Antibody mutations at the surface of a KTSC domain

The target, a KTSC domain-containing protein from Comamonas, offers a site where aromatic rings lie among charged side chains and exposed backbone. An antibody must cover the greasy surfaces while replacing the water it strips from the polar groups.

Target sequence: MEAPTQPFPGGVDMEIRQLHSSAISRAGFDAQTGVLRIWFTSDPAQGYDFFRVPPAVWQGLLSAPSAGRYFHAHIEKQYAAR

Starting antibody Fv: VH: QVQLVQSGAEVKKPGSSVKVSCKASGGTLGKDYVSWVRQAPGQGLEWMGWIIPTSGSANYAQKFQGRVIITADESSNTAYMELNSLKSEDTAVYYCAKEIYTLIFDDDDPTVEMNVIWGQGTMVTVSS VL: DIVLTQTPLSLPVSLGDQASISCRSSQSLLDNGVLKQLHWYLQKPGQSPKLLIYKVSNRASGVPDRFSGSGSGTDFTLKISRVEAEDLGVYFCSQTADPYQDTFGAGTKLELK

Predicted structure:
């Protein structure tokens, strides 16, 4: 996986994981910038960036019984998105 | 639901400063970006900067770096834009705009919905 | 900064016409799988701008389906299938793909012939 091509956050060493979730197909995290990228199953080509996300939240998403419920409860309303 | 109400029009002299307020009602400023955008008479929209209100992290357009300060006060639910060393070419309507992202779960088929709510604008006139 | 070039700058129409407005960016808005961060606003006379389309093709709440957006990379288009009187005003594209420097196009004025 190559770093983002330009100076956008969310890029250099983003770790991307496939998720076994009806709501979220993949998620990525760049620990240096705190950018979390979510790809939803309804639009798997579209990534949505969340900013200033702590590593503990990333680990929680990976380990949650339901990634979709975890996202709704801990990410969606907590972090700035673009 | 969320509405942004800005402070009233101002007339300023060159070299002075202006501070425009942007108060959220019917909801909070929240975690998503609040941007400041201006429009000189008869001209297009010009982005000045944004702030993430919960963290206070702000970023500015290069043109305004060093002259603009954007802040947010969560306790008063208000964002502010201060522009210093005013010139006649700073005469414009100044807008705040709040981005809103929500996740809509519909039969386990999530969608992301985005909106942007704009304040009514604040006319700032800079003249001698 | 990413420069957005809108064409035409003025678009005279009759009510009921199709209208098409172009926005071209100086660099690609696709970034490592993030959907294009290109948005469209309408500013009616005497009003604040209002979001119409976000992330290329998604209609904001309350926006009629006669509005559609498309494009990829550097070339983006807003279409209005049947212009109504309330559609008149100035249309701006904007980008948030550069997280540090948002930009707007210069605007396209949709006006009656």
């Amino acid at each position: 996986m190559e770093a983002p091509t330009q100076p956008f956050p969310g890029g250099v060493d983003m770790e991307i994981r496939q998720l076994h979730s009806s709501a979220i197909s993949r998620a990525g995290f760049d620990a240096q910038t705190g950018v979390l990228r979510i790809w939803f199953t309804s639009d798997p080509a579209q990534g949505y960036d969340f900013f200033r996300v702590p590593p503990a939240v990333w680990q929680g998403l990976l380990s949650a019984p339901s990634a979709g419920r975890y996202f709704h409860a801990h990410i969606e309303k907590q972090y700035a998105a673009r | 639901q969320v509405q942004l109400v800005q402070s009233g029009a101002e007339v300023k002299k060159p070299g002075s400063s202006v501070k425009v307020s942007c108060k959220a009602s019917g909801g909070t400023l929240g975690k998503d970006y609040v941007s400041w955008v201006r429009q000189a008479p008869g001209q297009g929209l010009e982005w000045m900067g944004w702030i993430i209100p919960t963290s206070g992290s702000a970023n500015y357009a290069q043109k305004f770096q060093g002259r603009v300060i954007i802040t947010a006060d969560e306790s008063s639910n208000t964002a502010y834009m201060e522009l210093n060393s005013l010139k006649s070419e700073d005469t414009a309507v100044y807008y705040c705009a709040k981005e809103i992202y929500t996740l809509i779960f519909d039969d386990d088929d999530p969608t992301v919905e985005m909106n942007v709510i704009w304040g009514q604008g604040t006319m700032v006139t800079v003249s001698s | 900064d990413i420069v957005l070039t809108q064409t035409p700058l003025s678009l005279p129409v009759s009510l009921g016409d199709q209208a098409s407005i172009s926005c071209r960016s100086s660099q690609s808005l696709l970034d490592n799988g993030v959907l294009k961060q290109l948005h469209w606003y309408l500013q009616k006379p005497g009003q604040s701008p209002k979001l119409l389309i976000y992330k290329v093709s998604n209609r904001a709440s309350g926006v009629p389906d006669r509005f559609s957006g498309s494009g990829s990379g550097t070339d983006f288009t807003l279409k209005i299938s049947r212009v109504e009187a309330e559609d008149l005003g100035v249309y701006f594209c904007s980008q948030t793909a550069d997280p540090y420097q948002d930009t707007f196009g210069a605007g396209t004025k949709l006006e009656l012939k």

Heavy- and light-chain residues carry the prefixes H: and L:, target residues carry none, and numbering runs sequentially along each chain. All structures and outcomes here are computed predictions, not measurements. Each variant is built on and compared with the reference, the best design so far.

Variant 1 changes D to T at position H:108 and T to A at position L:96, and is computed to be neutral. The aspartate only grazes S22, so it has little contact to lose, and L:A96 still lies against R82. The pose shifts, shedding contacts with F8, E76 and Q78. The starting design remains the reference.

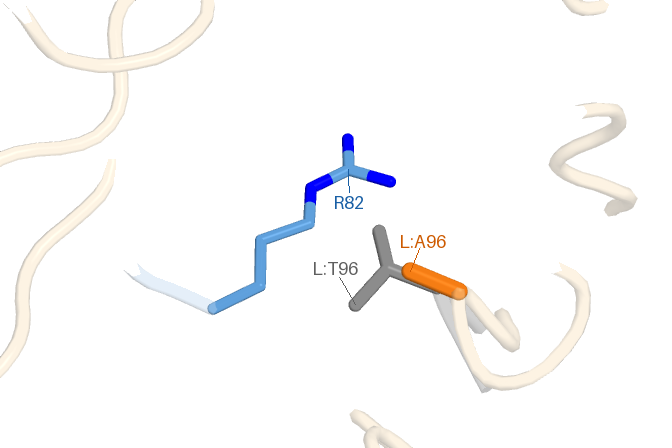
T to A at position L:96 beside R82, with the old side chain gray, the new one orange and the target blue. Each close-up shows one of several predicted models, with close polar atoms joined by dashes; a bond that most other predictions lack is treated as absent in the text.

With Y to N at position H:33 and D to Y at position H:108, variant 2 is about as likely to bind, by the model. In CDR-H1, a ring resting on A80 and R82 gives way to an amide that only brushes them, while H:Y108 finds no lasting partner. New packing elsewhere, including H:W50 against F51, may compensate.

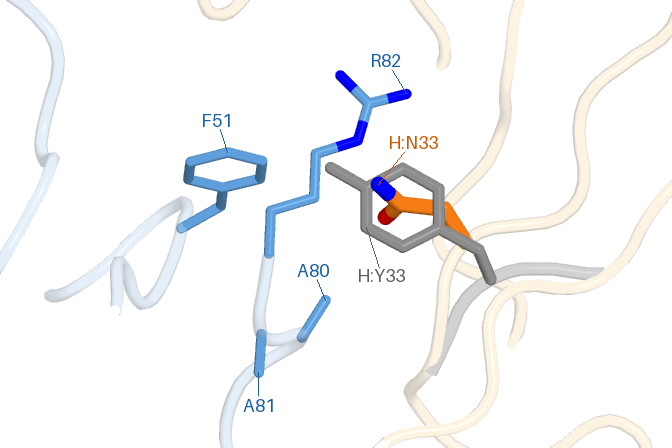
Y to N at position H:33, with F51, A80, A81 and R82.

Variant 3 mutates T to M at position H:102 and T to I at position H:111, with no clear computed effect. These CDR-H3 threonines merely skim E76 and S42, respectively, and their greasier replacements bury themselves against neither. Added hydrophobicity presumably needs a surface to cover.

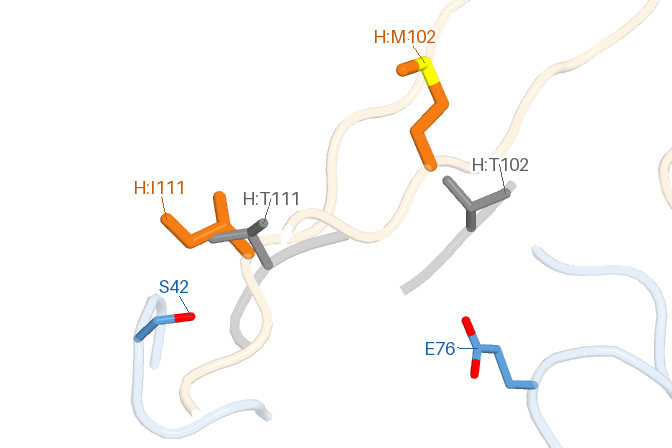
T to I at position H:111 and T to M at position H:102, with S42 and E76.

Variant 4, G to A at position L:33 with D to G at position L:102, is computed to be unfavorable. The alanine trades a backbone hydrogen bond to W39 for packing against R37 and W39. Glycine in CDR-L3 deletes a salt bridge to R82, a plausible cost, though the pair's effects cannot be separated.

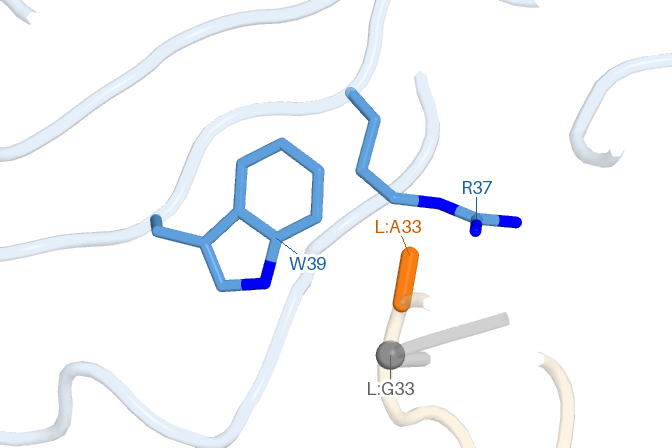
G to A at position L:33, with R37 and W39.

Changing Y to S at position H:33 and F to L at position H:105 makes variant 5 less likely to bind, by the model. Serine gives up the tyrosine's packing against A80 and R82, and leucine scarcely reaches H72, where the phenylalanine rests. Hydrogen bonds to E76, Y79 and A81 also disappear, suggesting that removing both rings loosens the heavy chain's fit.

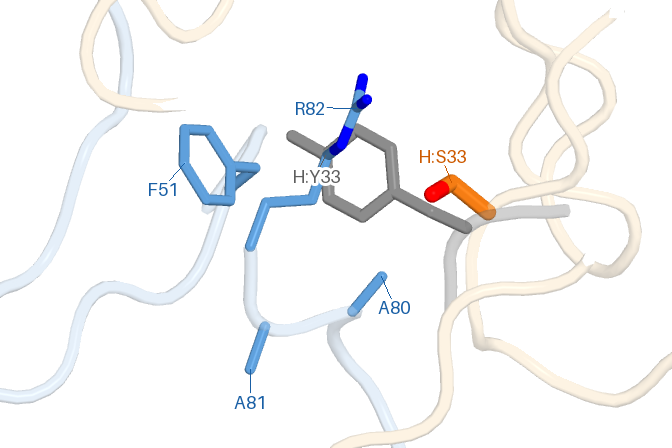
Y to S at position H:33, with F51, A80, A81 and R82.

Variant 6 carries D to N at position H:32 and S to Y at position H:55, and is computed to be level with the reference. Asparagine keeps the hydrogen bond to the A81 backbone, which apparently needs no charge. The tyrosine stays against R52 and adds hydrogen bonds to the F51 and A80 backbones. The contacts do not explain why this brings no gain.

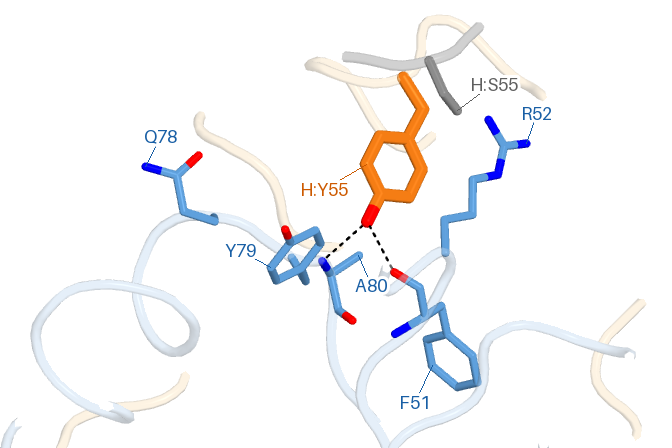
S to Y at position H:55, with F51, R52 and A80.

In variant 7, P to E at position H:110 and K to R at position L:55 leave predicted binding about the same. Glutamate loses A23 but retains F40 and the hydrogen bond to S42, which uses the binder's backbone and so can survive a side-chain swap. L:R55 keeps Y48 but lets go of Q46 and the R82 backbone.

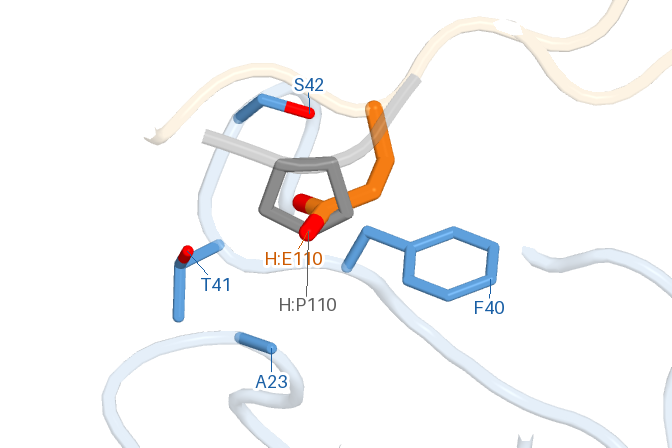
P to E at position H:110, with A23, F40, T41 and S42.

Variant 8 combines S to D at position H:35 with D to E at position L:98, and is computed to be neutral. Both positions go from glancing contacts to salt bridges with R82, and L:E98 also meets F51. R82 already pairs with H:E99 and L:D102, so further acids may only just repay the cost of leaving water.

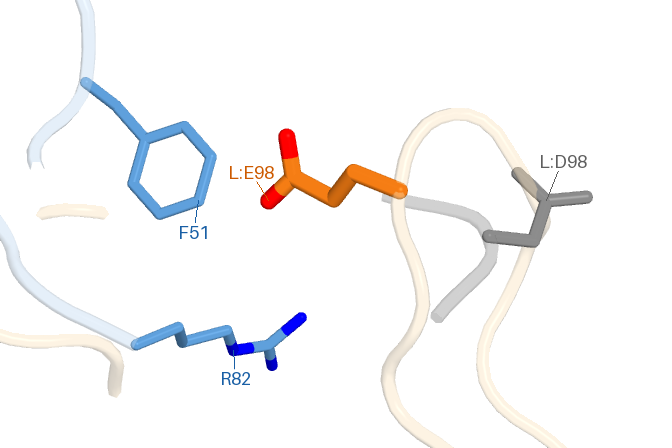
D to E at position L:98, with F51 and R82 and the old binder overlaid on the new pose.

With D to R at position H:32 and S to A at position H:57, variant 9 is far less likely to bind, by the model. No reliable pose emerges, so only the old contacts offer clues. H:D32 hydrogen-bonds to the A81 backbone, whereas H:S57 hardly meets R52. A long, positive arginine may not fit where the short acid does.

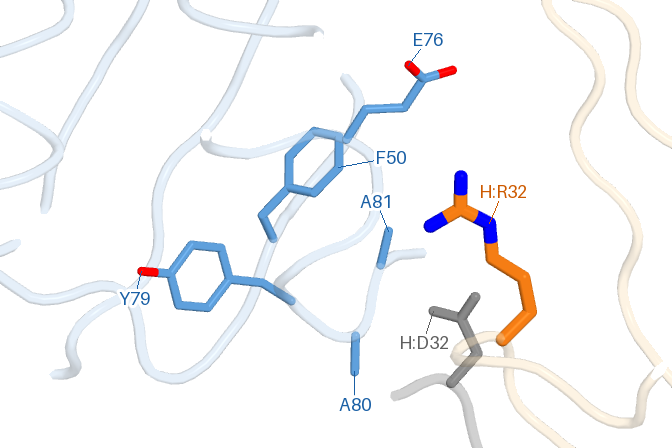
D to R at position H:32, with F50, E76, Y79, A80 and A81.

Variant 10 changes Y to Q at position H:33 and E to D at position H:99, and is computed to be strongly unfavorable. The model cannot place this antibody with confidence. Both original residues hold R82, one by packing and one by a salt bridge, so removing the ring while shortening the acid may leave that arginine poorly supported.

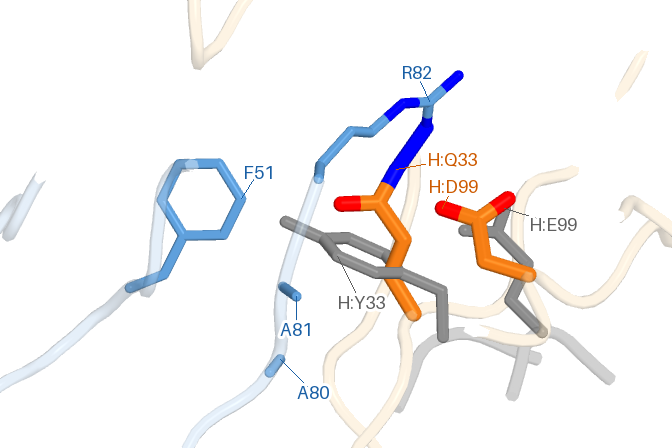
Y to Q at position H:33 and E to D at position H:99, with F51, A80, A81 and R82.

Variant 11, D to N at position H:108 with G to D at position L:33, is about as likely to bind as the reference, by the model. Asparagine grazes S22 just as aspartate does. L:D33 loses the backbone hydrogen bond to W39 and finds no steady substitute, suggesting that this bond is dispensable.

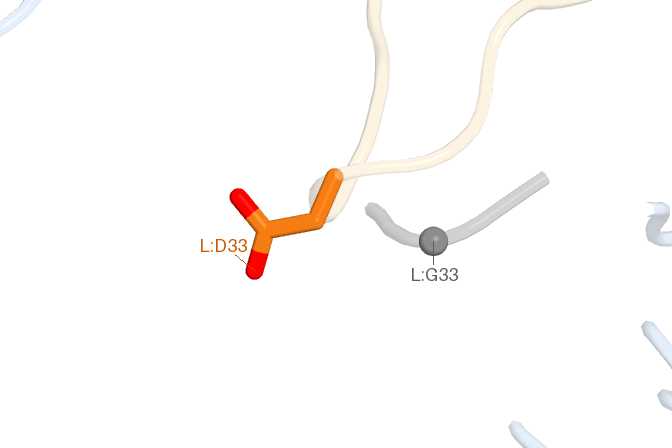
G to D at position L:33, with the old binder overlaid on the new pose and no target residue near enough to draw.

In variant 12, L to H at position H:103 and L to Q at position L:35 make little computed difference. Like leucine, histidine sits against F40, F71 and E76, and it hydrogen-bonds to E76 through its side chain in place of its backbone. L:Q35 loses the hydrogen bond to Q46. The reference is still the starting design.

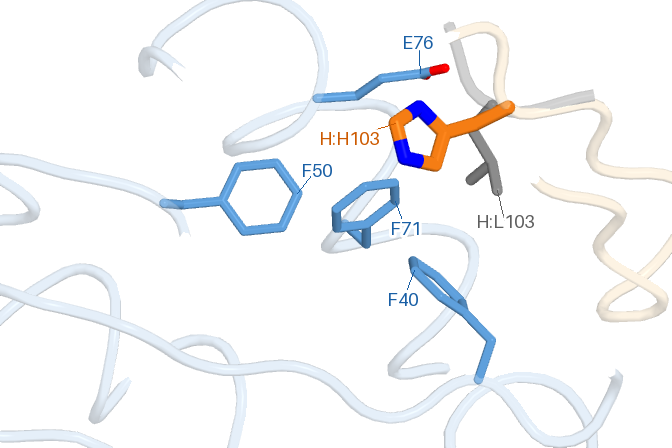
L to H at position H:103, with F40, F50, F71 and E76.

Variant 13 carries S to Y at position H:57 and P to V at position H:110, and is computed to be favorable. The CDR-H2 tyrosine lies against R52, which serine hardly reaches, and an aromatic face generally suits arginine's flat, charged end. Valine keeps F40 and the backbone hydrogen bond to S42, though not A23. The new ring is a plausible source of the gain, but it is not tested alone. Both mutations enter the reference.

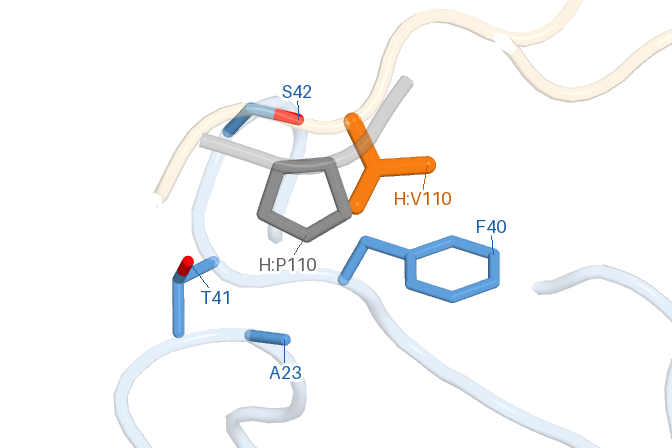
P to V at position H:110, with A23, F40, T41 and S42.

Mutating I to V at position H:52 and Y to D at position H:101 makes variant 14 much less likely to bind, by the model. Its pose is too uncertain to read. In the reference, H:I52 covers A80 and H:Y101 covers A81 and R82, so shrinking both probably exposes the target's tail, a loss the added acid seems unable to offset.

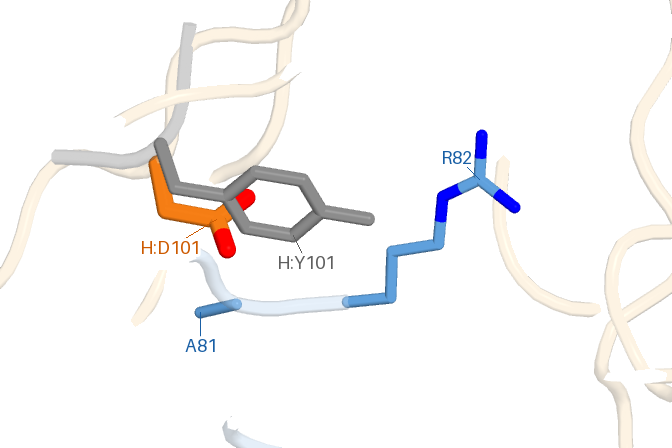
Y to D at position H:101, with A81 and R82.

Variant 15, Y to F at position H:33 with D to N at position L:98, is more likely to bind, by the model. Phenylalanine preserves the packing that tyrosine now makes with F51, A80 and R82, so the hydroxyl appears unnecessary. L:N98 settles against F8, perhaps because a neutral amide tolerates that nonpolar neighbor better than an acid. Nearby, L:Y100 reaches F51 and the L:P99 backbone hydrogen-bonds to R82, while L:K55 loses its bonds to G47 and R82. This variant becomes the reference.

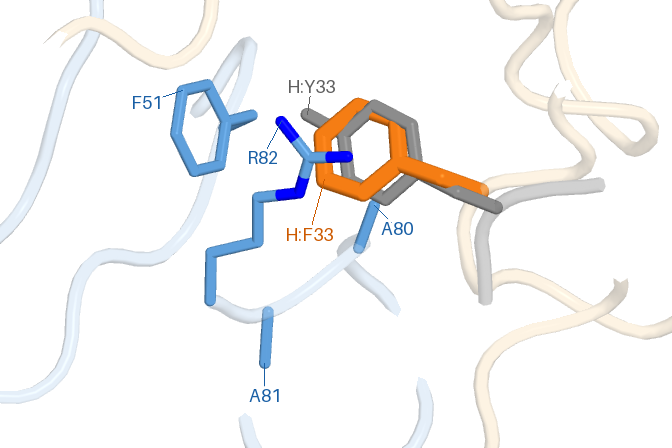
Y to F at position H:33, with F51, A80, A81 and R82.

Variant 16 changes V to W at position H:110 and T to A at position L:96, and is computed to be neutral. Tryptophan keeps valine's contacts and spreads onto A23, F71 and E76. However, H:F105 leaves H72 and L:A96 only skims R82, so gains and losses may cancel.

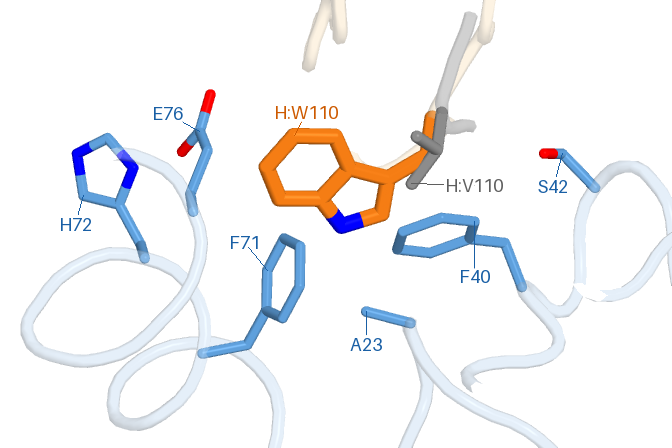
V to W at position H:110, with A23, F40, S42, F71, H72 and E76.

In variant 17, I to V at position H:104 and N to T at position L:32 are together computed to be favorable. In CDR-L1, a hydrogen bond to the G10 backbone gives way to packing against F8, which may suit threonine's methyl group. Neither residue at H:104 holds the target steadily, but neighboring H:L103 gains Y48 and F50, and the hydrogen bond to S42 passes from H:V110 to H:D108. Any benefit from the valine is therefore probably indirect. Both mutations are carried forward.

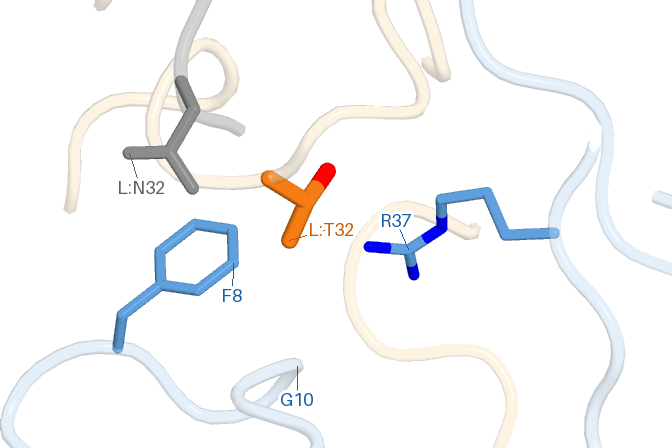
N to T at position L:32, with F8, G10 and R37 and the old binder overlaid on the new pose.

With S to R at position H:35 and V to L at position H:112, variant 18 is less likely to bind, by the model. Leucine rests on Y48 as valine does. The arginine puts a positive charge close to R82, and hydrogen bonds from H:K31 and H:D32 to the target backbone are lost. Repulsion is the likely cause, and the reference stands.

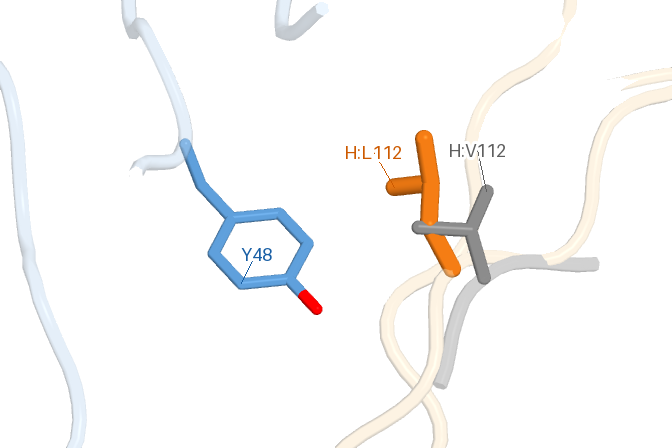
V to L at position H:112, with Y48.

The best design is variant 17, which is far more likely to bind than the start, by the model, and has a confidently predicted interface. It differs from the start by H:F33, H:Y57, H:V104, H:V110, L:T32 and L:N98.

Final design: VH: QVQLVQSGAEVKKPGSSVKVSCKASGGTLGKDFVSWVRQAPGQGLEWMGWIIPTSGYANYAQKFQGRVIITADESSNTAYMELNSLKSEDTAVYYCAKEIYTLVFDDDDVTVEMNVIWGQGTMVTVSS VL: DIVLTQTPLSLPVSLGDQASISCRSSQSLLDTGVLKQLHWYLQKPGQSPKLLIYKVSNRASGVPDRFSGSGSGTDFTLKISRVEAEDLGVYFCSQTANPYQDTFGAGTKLELK

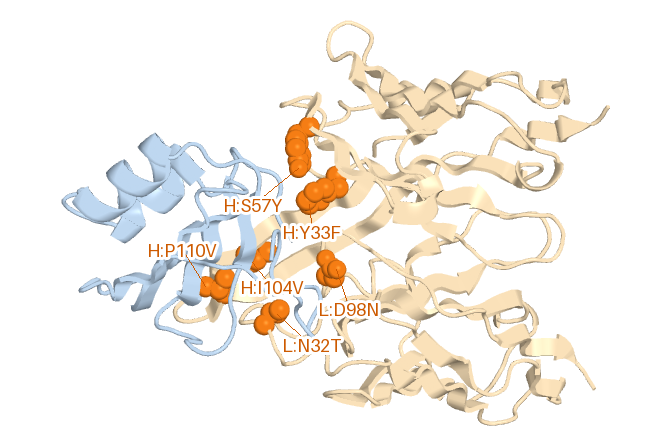
The whole final complex, with the target pale blue, the binder pale orange and side chains that differ from the start as orange spheres.

The predictions favor a binder that encloses the target's tail from A80 to R82. That means acids at H:99 and L:102 paired with R82, aromatic rings at H:33 and H:101, a hydrophobic side chain at H:52, and a short polar one at H:32 for the A81 backbone. Around this center they favor a ring at H:57 against R52, uncharged residues at L:32 and L:98 near F8, and largely nonpolar side chains at H:103, H:105 and H:112 over F40, Y48 and F71. H:108 and H:110 accept varied side chains.

Because the mutations come in pairs, these preferences remain inferences. Extra acids around R82 and extra bulk at H:110 bring no computed gain. The changes to avoid are arginine at H:32 or H:35, shortening or removing the acids that hold R82, and trimming several packing side chains at once.